Substitutions in a nanobody against a Roadblock/LAMTOR2 domain-containing protein

The target was a Roadblock/LAMTOR2 domain-containing protein from Ochrophyta: MSGNQANEVDEVIKELKKNKGFHGFVIMNNDGIVIRHEQMEYKTAVHHAYLVLDLCAKAKDHIRQLFEAPENEVESLRLKTSFYEMIISQHGNFTLVVVQMEEAVIPKEAAAEAEEKKAE

The starting nanobody, numbered sequentially along its chain, was: QVQLVETGGGLVQPGGSLKLSCAASGSSLSDFKNGWYRQAPGKQRELVATMDADGDTNSEDSVKGRFTISRDNAKNTVYLQMNSLKPEDTAVYYCNASIISGKPEYYWGQGTQVTVSS

Folding the sequences together gives this model.
Amino acid sequence: MSGNQANEVDEVIKELKKNKGFHGFVIMNNDGIVIRHEQMEYKTAVHHAYLVLDLCAKAKDHIRQLFEAPENEVESLRLKTSFYEMIISQHGNFTLVVVQMEEAVIPKEAAAEAEEKKAE
Amino acid sequence: QVQLVETGGGLVQPGGSLKLSCAASGSSLSDFKNGWYRQAPGKQRELVATMDADGDTNSEDSVKGRFTISRDNAKNTVYLQMNSLKPEDTAVYYCNASIISGKPEYYWGQGTQVTVSS
Repeated sequence: MSGNQANEVDEVIKELKKNKGFHGFVIMNNDGIVIRHEQMEYKTAVHHAYLVLDLCAKAKDHIRQLFEAPENEVESLRLKTSFYEMIISQHGNFTLVVVQMEEAVIPKEAAAEAEEKKAE
Repeated sequence: QVQLVETGGGLVQPGGSLKLSCAASGSSLSDFKNGWYRQAPGKQRELVATMDADGDTNSEDSVKGRFTISRDNAKNTVYLQMNSLKPEDTAVYYCNASIISGKPEYYWGQGTQVTVSS
């Protein structure tokens, strides 16, 4: 991997960290080896890497069946669930997965305790 | 399993300063995203400031330049330095820590009251 590709990924990560929902990332190579991960346990990062590479391969296959070159290349994938979003992009021999999540919700118990103390 | 305890709240005059502490036990905070939130009576909870695992910080526009989040990994403690306090900053302040461990995991303290009043 060239130094330009590593710097490009770092710049993307720094820009994405400006979003309030940013919650870590995984970088893996084409063999599914985790190179870097943040704010995610390693076992979970490995699981993301495996599933994401399989998903990307299938997405590329499907898009190449829909369109002719050169308009048939997948540049990124974005998957959103009710509280979890991942943004997936590939840069040379590396795949970057960025996780974004909704703002954390204060637990009901903590809010109830605060109300009780005010009532004294 | 992470437990968080906030301290340092209290009554302060407008223009004053306070430093909140959030001591963690059970795990090192260095791998977590850390944050401070606040909730005033009758209002929705709002994010105040965050620190990513690598130390990068962000703060809300309403407190930018006045509040600073920091972390001391040796003490396993996250801080919120609050300067130039205004009555509008009156709220219960909560710290949190989060990490993706299979699914997203969120840990919260019980909160500390900050009151800004003359």

Every structure here was computed, and every binding outcome was judged from those modelled interfaces rather than measured.

Mutant 1. K33R/A53S/P104I was predicted to strengthen binding. In CDR1, R33 hydrogen-bonded to the target backbone at N19 and F22, where lysine had reached K20 and F22. In CDR2, S53 added a hydrogen bond to target Q39. In CDR3, I104 lay against target H23, Y84 and V99, whereas proline had touched F83 and M101. Any of these could have helped, and together they became the parent sequence.

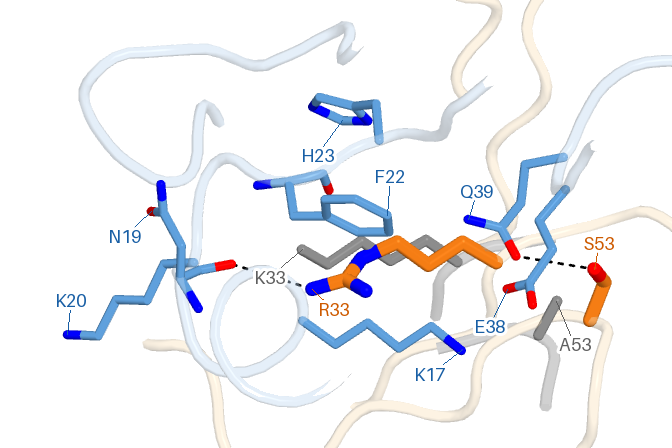
K33R and A53S near target N19, F22 and Q39, with old side chains gray, new ones orange and target residues blue. In every panel, a dashed line is a polar contact in that particular model; the text counts only contacts that most of the models share.

Mutant 2. S53V/S98Y/I104F was predicted to weaken binding sharply. No reliable complex emerged, so the cause stayed unclear. Valine lacked the hydroxyl that S53 could offer target Q39, and the two aromatic rings in CDR3 may have crowded target H23.

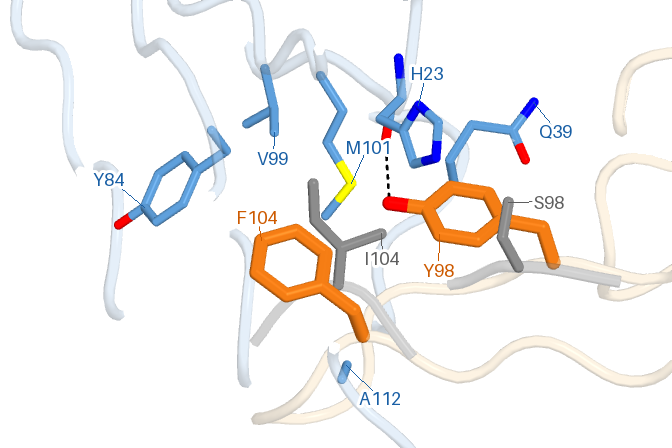
I104F and S98Y with target H23, Q39, Y84 and V99.

Mutant 3. With I100L, predicted binding fell steeply. This CDR3 leucine kept the backbone pairing with target Q39 and the contacts with M40 and V99, but lost isoleucine's contacts with H23 and G24. The side chains are equal in size, so shape probably mattered here.

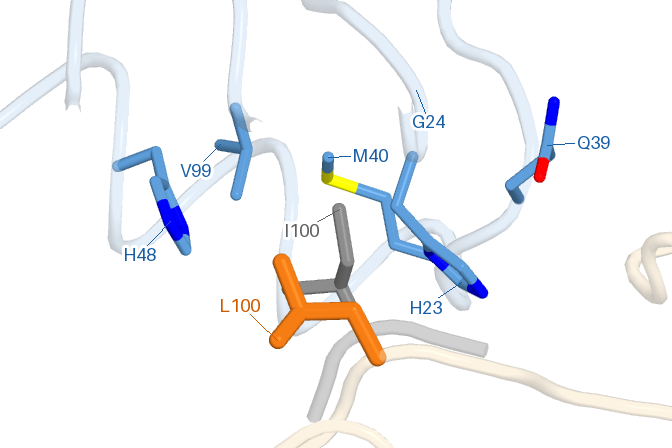
I100L among target H23, G24, M40 and V99.

Mutant 4. T50E, in CDR2, also made predicted binding much weaker. Neither residue made lasting contact with the target. Nearby, binder D52 lost its hydrogen bond to target Q39 and gained a salt bridge to K17. The added charge may have disturbed the loop, but the contacts did not explain so large a loss.

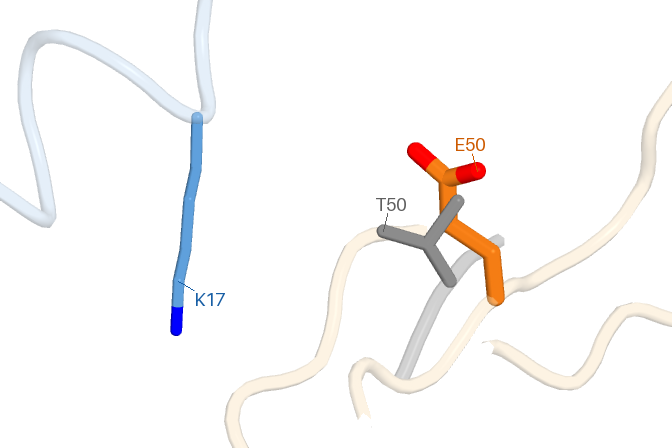
T50E with target K17.

Mutant 5. S53H left predicted binding about the same. Histidine gave up serine's side-chain interactions with target Q39 and rested against E38, while the backbone hydrogen bond to Q39 survived. The hydroxyl therefore seemed dispensable, and the parent sequence stayed as it was.

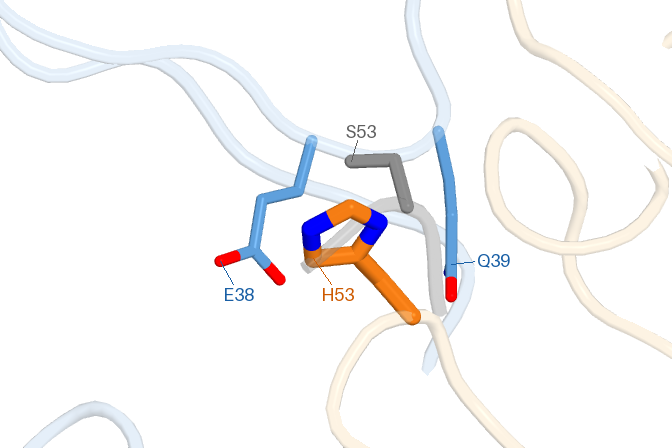
S53H beside target E38 and Q39.

Mutant 6. F32L/D52L/I104L was predicted to weaken binding greatly, and the complex could not be modelled with confidence. Binder F32 had only grazed target Q39, but D52 had hydrogen-bonded to it, which a leucine side chain cannot do. I104 had fitted against target H23, Y84 and V99. No single substitution could be blamed.

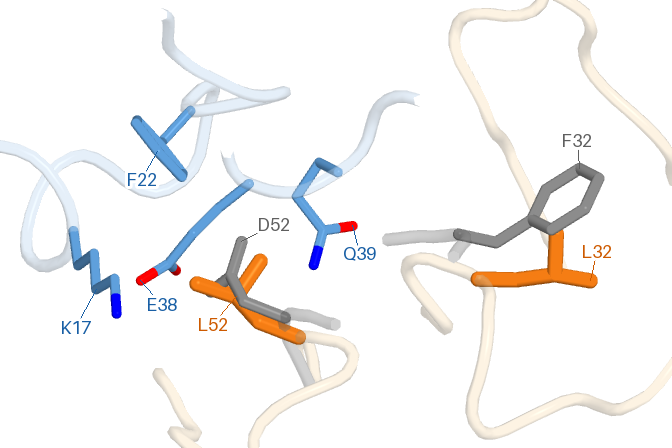
D52L and F32L near target K17, F22, E38 and Q39.

Mutant 7. Y106H, in CDR3, made little difference to predicted binding. Tyrosine had hydrogen-bonded to target H23 and touched both H23 and M101, whereas histidine leaned on P107. The tyrosine's contacts were apparently replaceable, though it stayed in the parent sequence.

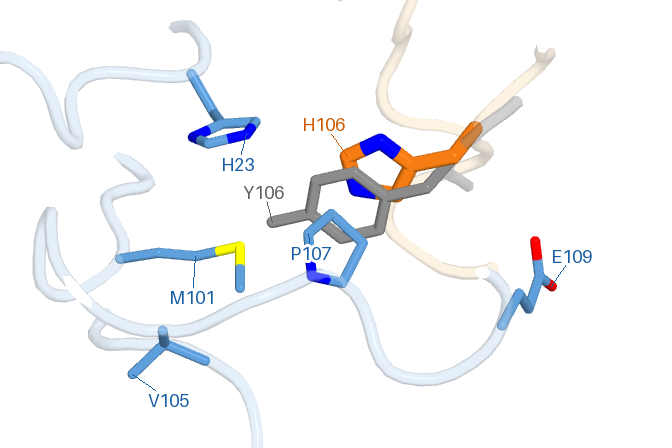
Y106H with target H23, M101 and P107.

Mutant 8. R33Y brought a large drop in predicted binding and left no dependable binding pose. Arginine had hydrogen-bonded to the target backbone at N19 and F22. A rigid aromatic ring was probably a poor replacement for a flexible, positive side chain able to reach backbone carbonyls.

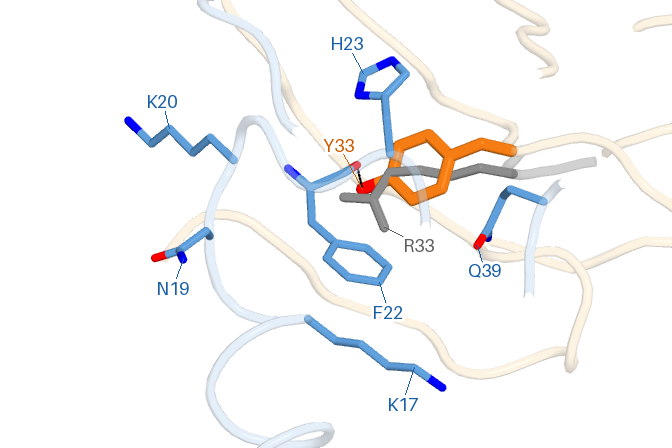
R33Y near target N19, K20, F22 and Q39.

Mutant 9. D52N, in CDR2, was predicted to strengthen binding. Aspartate had sat close to the like charge of target E38. Asparagine kept the hydrogen bond to target Q39 and traded contact with K17 for F22. Removing the repulsion while keeping a small polar group was the likely benefit. This mutant became the parent sequence.

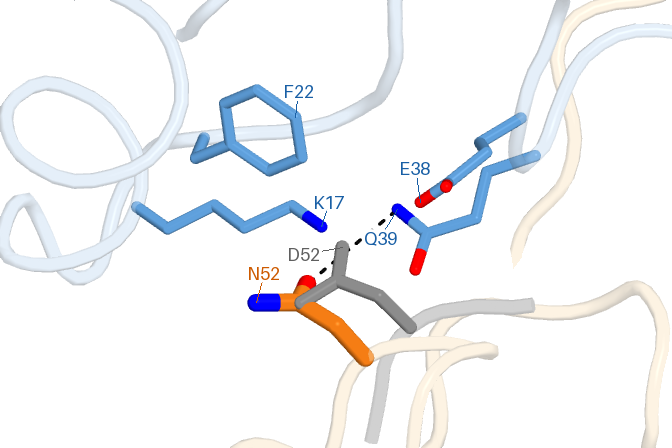
D52N among target K17, F22, E38 and Q39.

Mutant 10. For D56N, predicted binding was essentially unchanged. Both residues only brushed target K17, so charge at this CDR2 position seemed to matter little. The substitution was not kept.

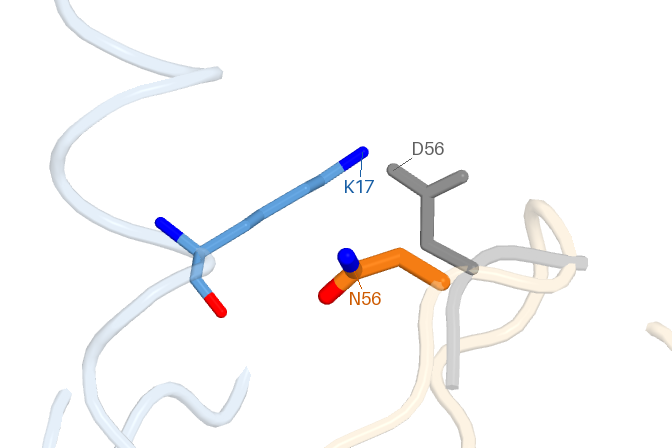
D56N beside target K17.

Mutant 11. D31N/N52D/S53A was predicted to weaken binding. In CDR1, N31 gained a hydrogen bond to the target backbone at Q39, and A53 kept the contacts serine had been making. Position 52, however, regained its negative charge and lost its hydrogen bond to Q39. That fitted a preference for asparagine, although this mutant did not isolate it.

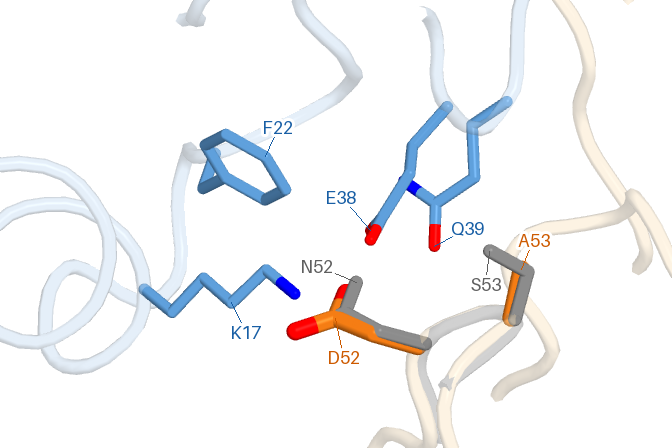
N52D and S53A with target F22, E38 and Q39.

Mutant 12. I99Y neither strengthened nor weakened predicted binding appreciably. This CDR3 tyrosine lay against target Q39 and M40, as isoleucine had, and also reached E41. There seemed to be room for a ring but no reward for it, and I99 stayed.

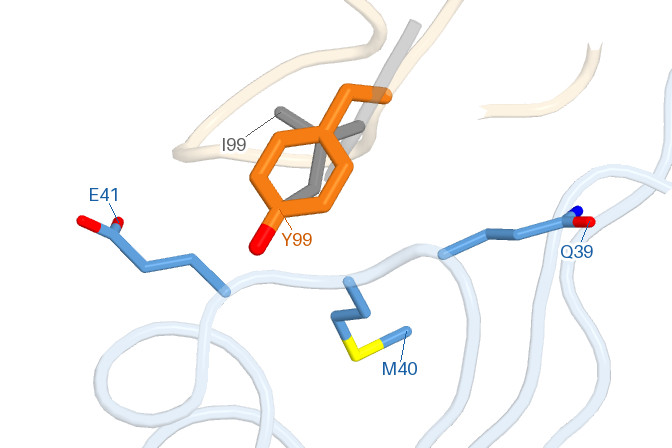
I99Y alongside target Q39, M40 and E41.

Mutant 13. N52K was predicted to weaken binding severely, with no credible pose to inspect. Asparagine had nestled against target F22 and Q39. Lysine might have complemented target E38, but it was perhaps too long for the site, or repelled by target K17.

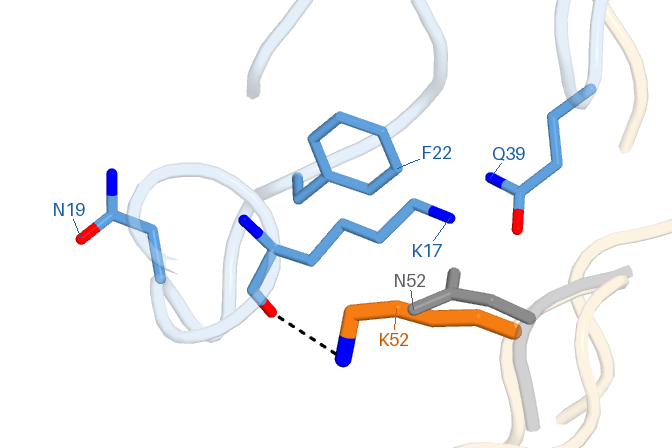
N52K near target K17, F22 and Q39.

Mutant 14. E105R, in CDR3, was predicted to strengthen binding. Glutamate had made no stable target contact, and arginine just reached target E109. Elsewhere in the loop, binder S101 recovered a hydrogen bond to target E41. Better charge complementarity was plausible, though the slight direct contact left that uncertain. R105 joined the parent sequence.

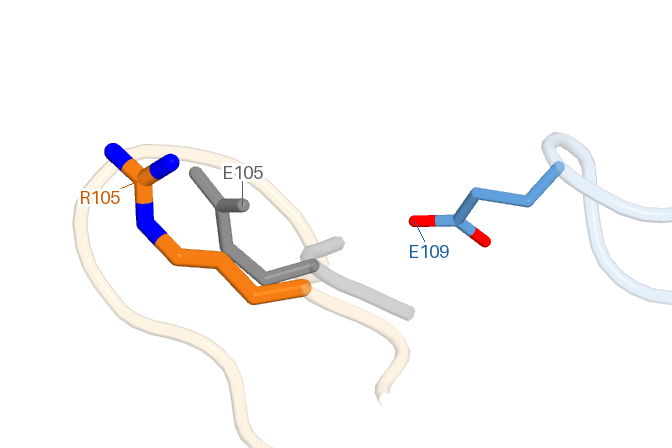
E105R with target E109.

Mutant 15. I100W made predicted binding far weaker. Tryptophan kept the backbone pairing with target Q39 and E41, reached Y84 and hydrogen-bonded to H48. Like leucine earlier, though, it lost target H23 and G24, and binder N52 also lost its hydrogen bond to Q39. The new contacts apparently could not make up for isoleucine's fit.

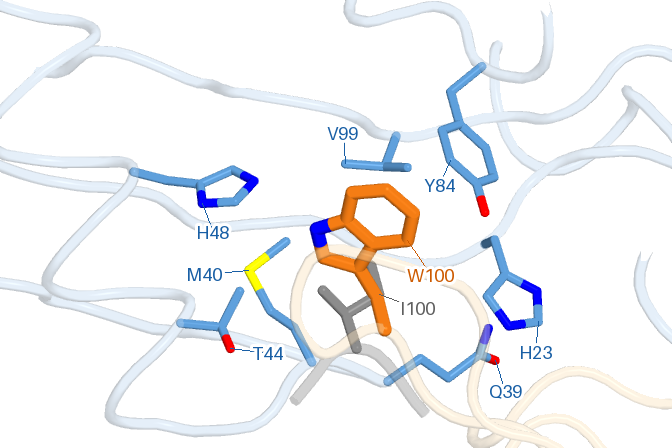
I100W among target H23, M40, H48, Y84 and V99.

Mutant 16. D31H/R33L/S98R was predicted to weaken binding substantially. H31, like aspartate, hardly touched target Q39. L33 lost arginine's hydrogen bonds to the target backbone at K20 and F22. R98 formed a salt bridge with target E103, but the nanobody shifted and its Y106 left target H23. The result agreed with a need for hydrogen bonding from position 33, without isolating it.

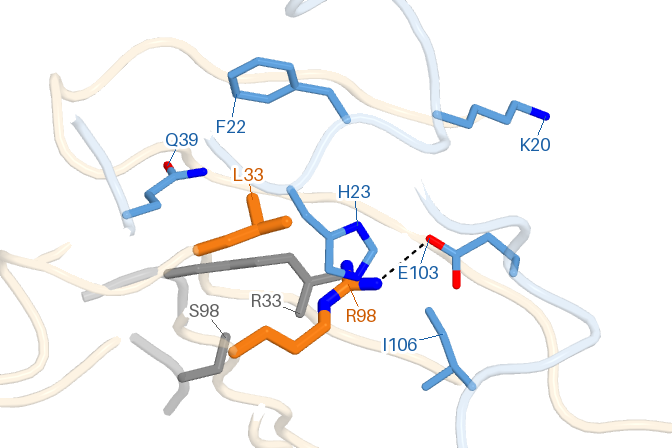
R33L and S98R with target K20, F22, H23 and E103.

The best design was mutant 14, carrying K33R/D52N/A53S/P104I/E105R. It had a confidently modelled interface and was predicted to bind far more strongly than the starting nanobody.

Its sequence was: QVQLVETGGGLVQPGGSLKLSCAASGSSLSDFRNGWYRQAPGKQRELVATMNSDGDTNSEDSVKGRFTISRDNAKNTVYLQMNSLKPEDTAVYYCNASIISGKIRYYWGQGTQVTVSS

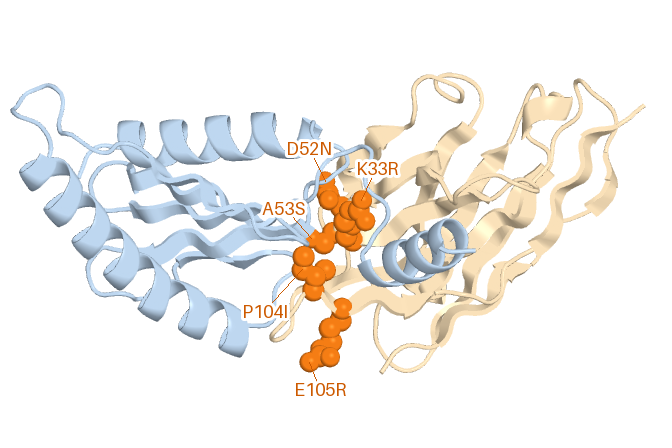
The whole final complex, with the target pale blue, the binder pale orange and side chains that differ from the start as orange spheres.

So what did this target want? The predictions favored isoleucine at binder position 100, fitted against target H23, G24, M40 and V99, with its backbone paired to Q39 and E41. They favored a long, positive hydrogen-bond donor at 33, facing the target backbone around K20 and F22, and a small, neutral amide at 52, beside target F22 and Q39. Arginine was preferred to glutamate at 105, near target E109. Isoleucine at 104 added nonpolar contact with the target's H23, Y84 and V99, though it was never tested alone.

Binder positions 53, 56, 99 and 106 each tolerated the single substitution tried there. The predictions argued against reshaping or enlarging I100, and against tyrosine at 33, glutamate at 50 or either charge at 52. Overall, they favored preserving the close fit around target F22, H23 and Q39 over adding bulk to reach new contacts.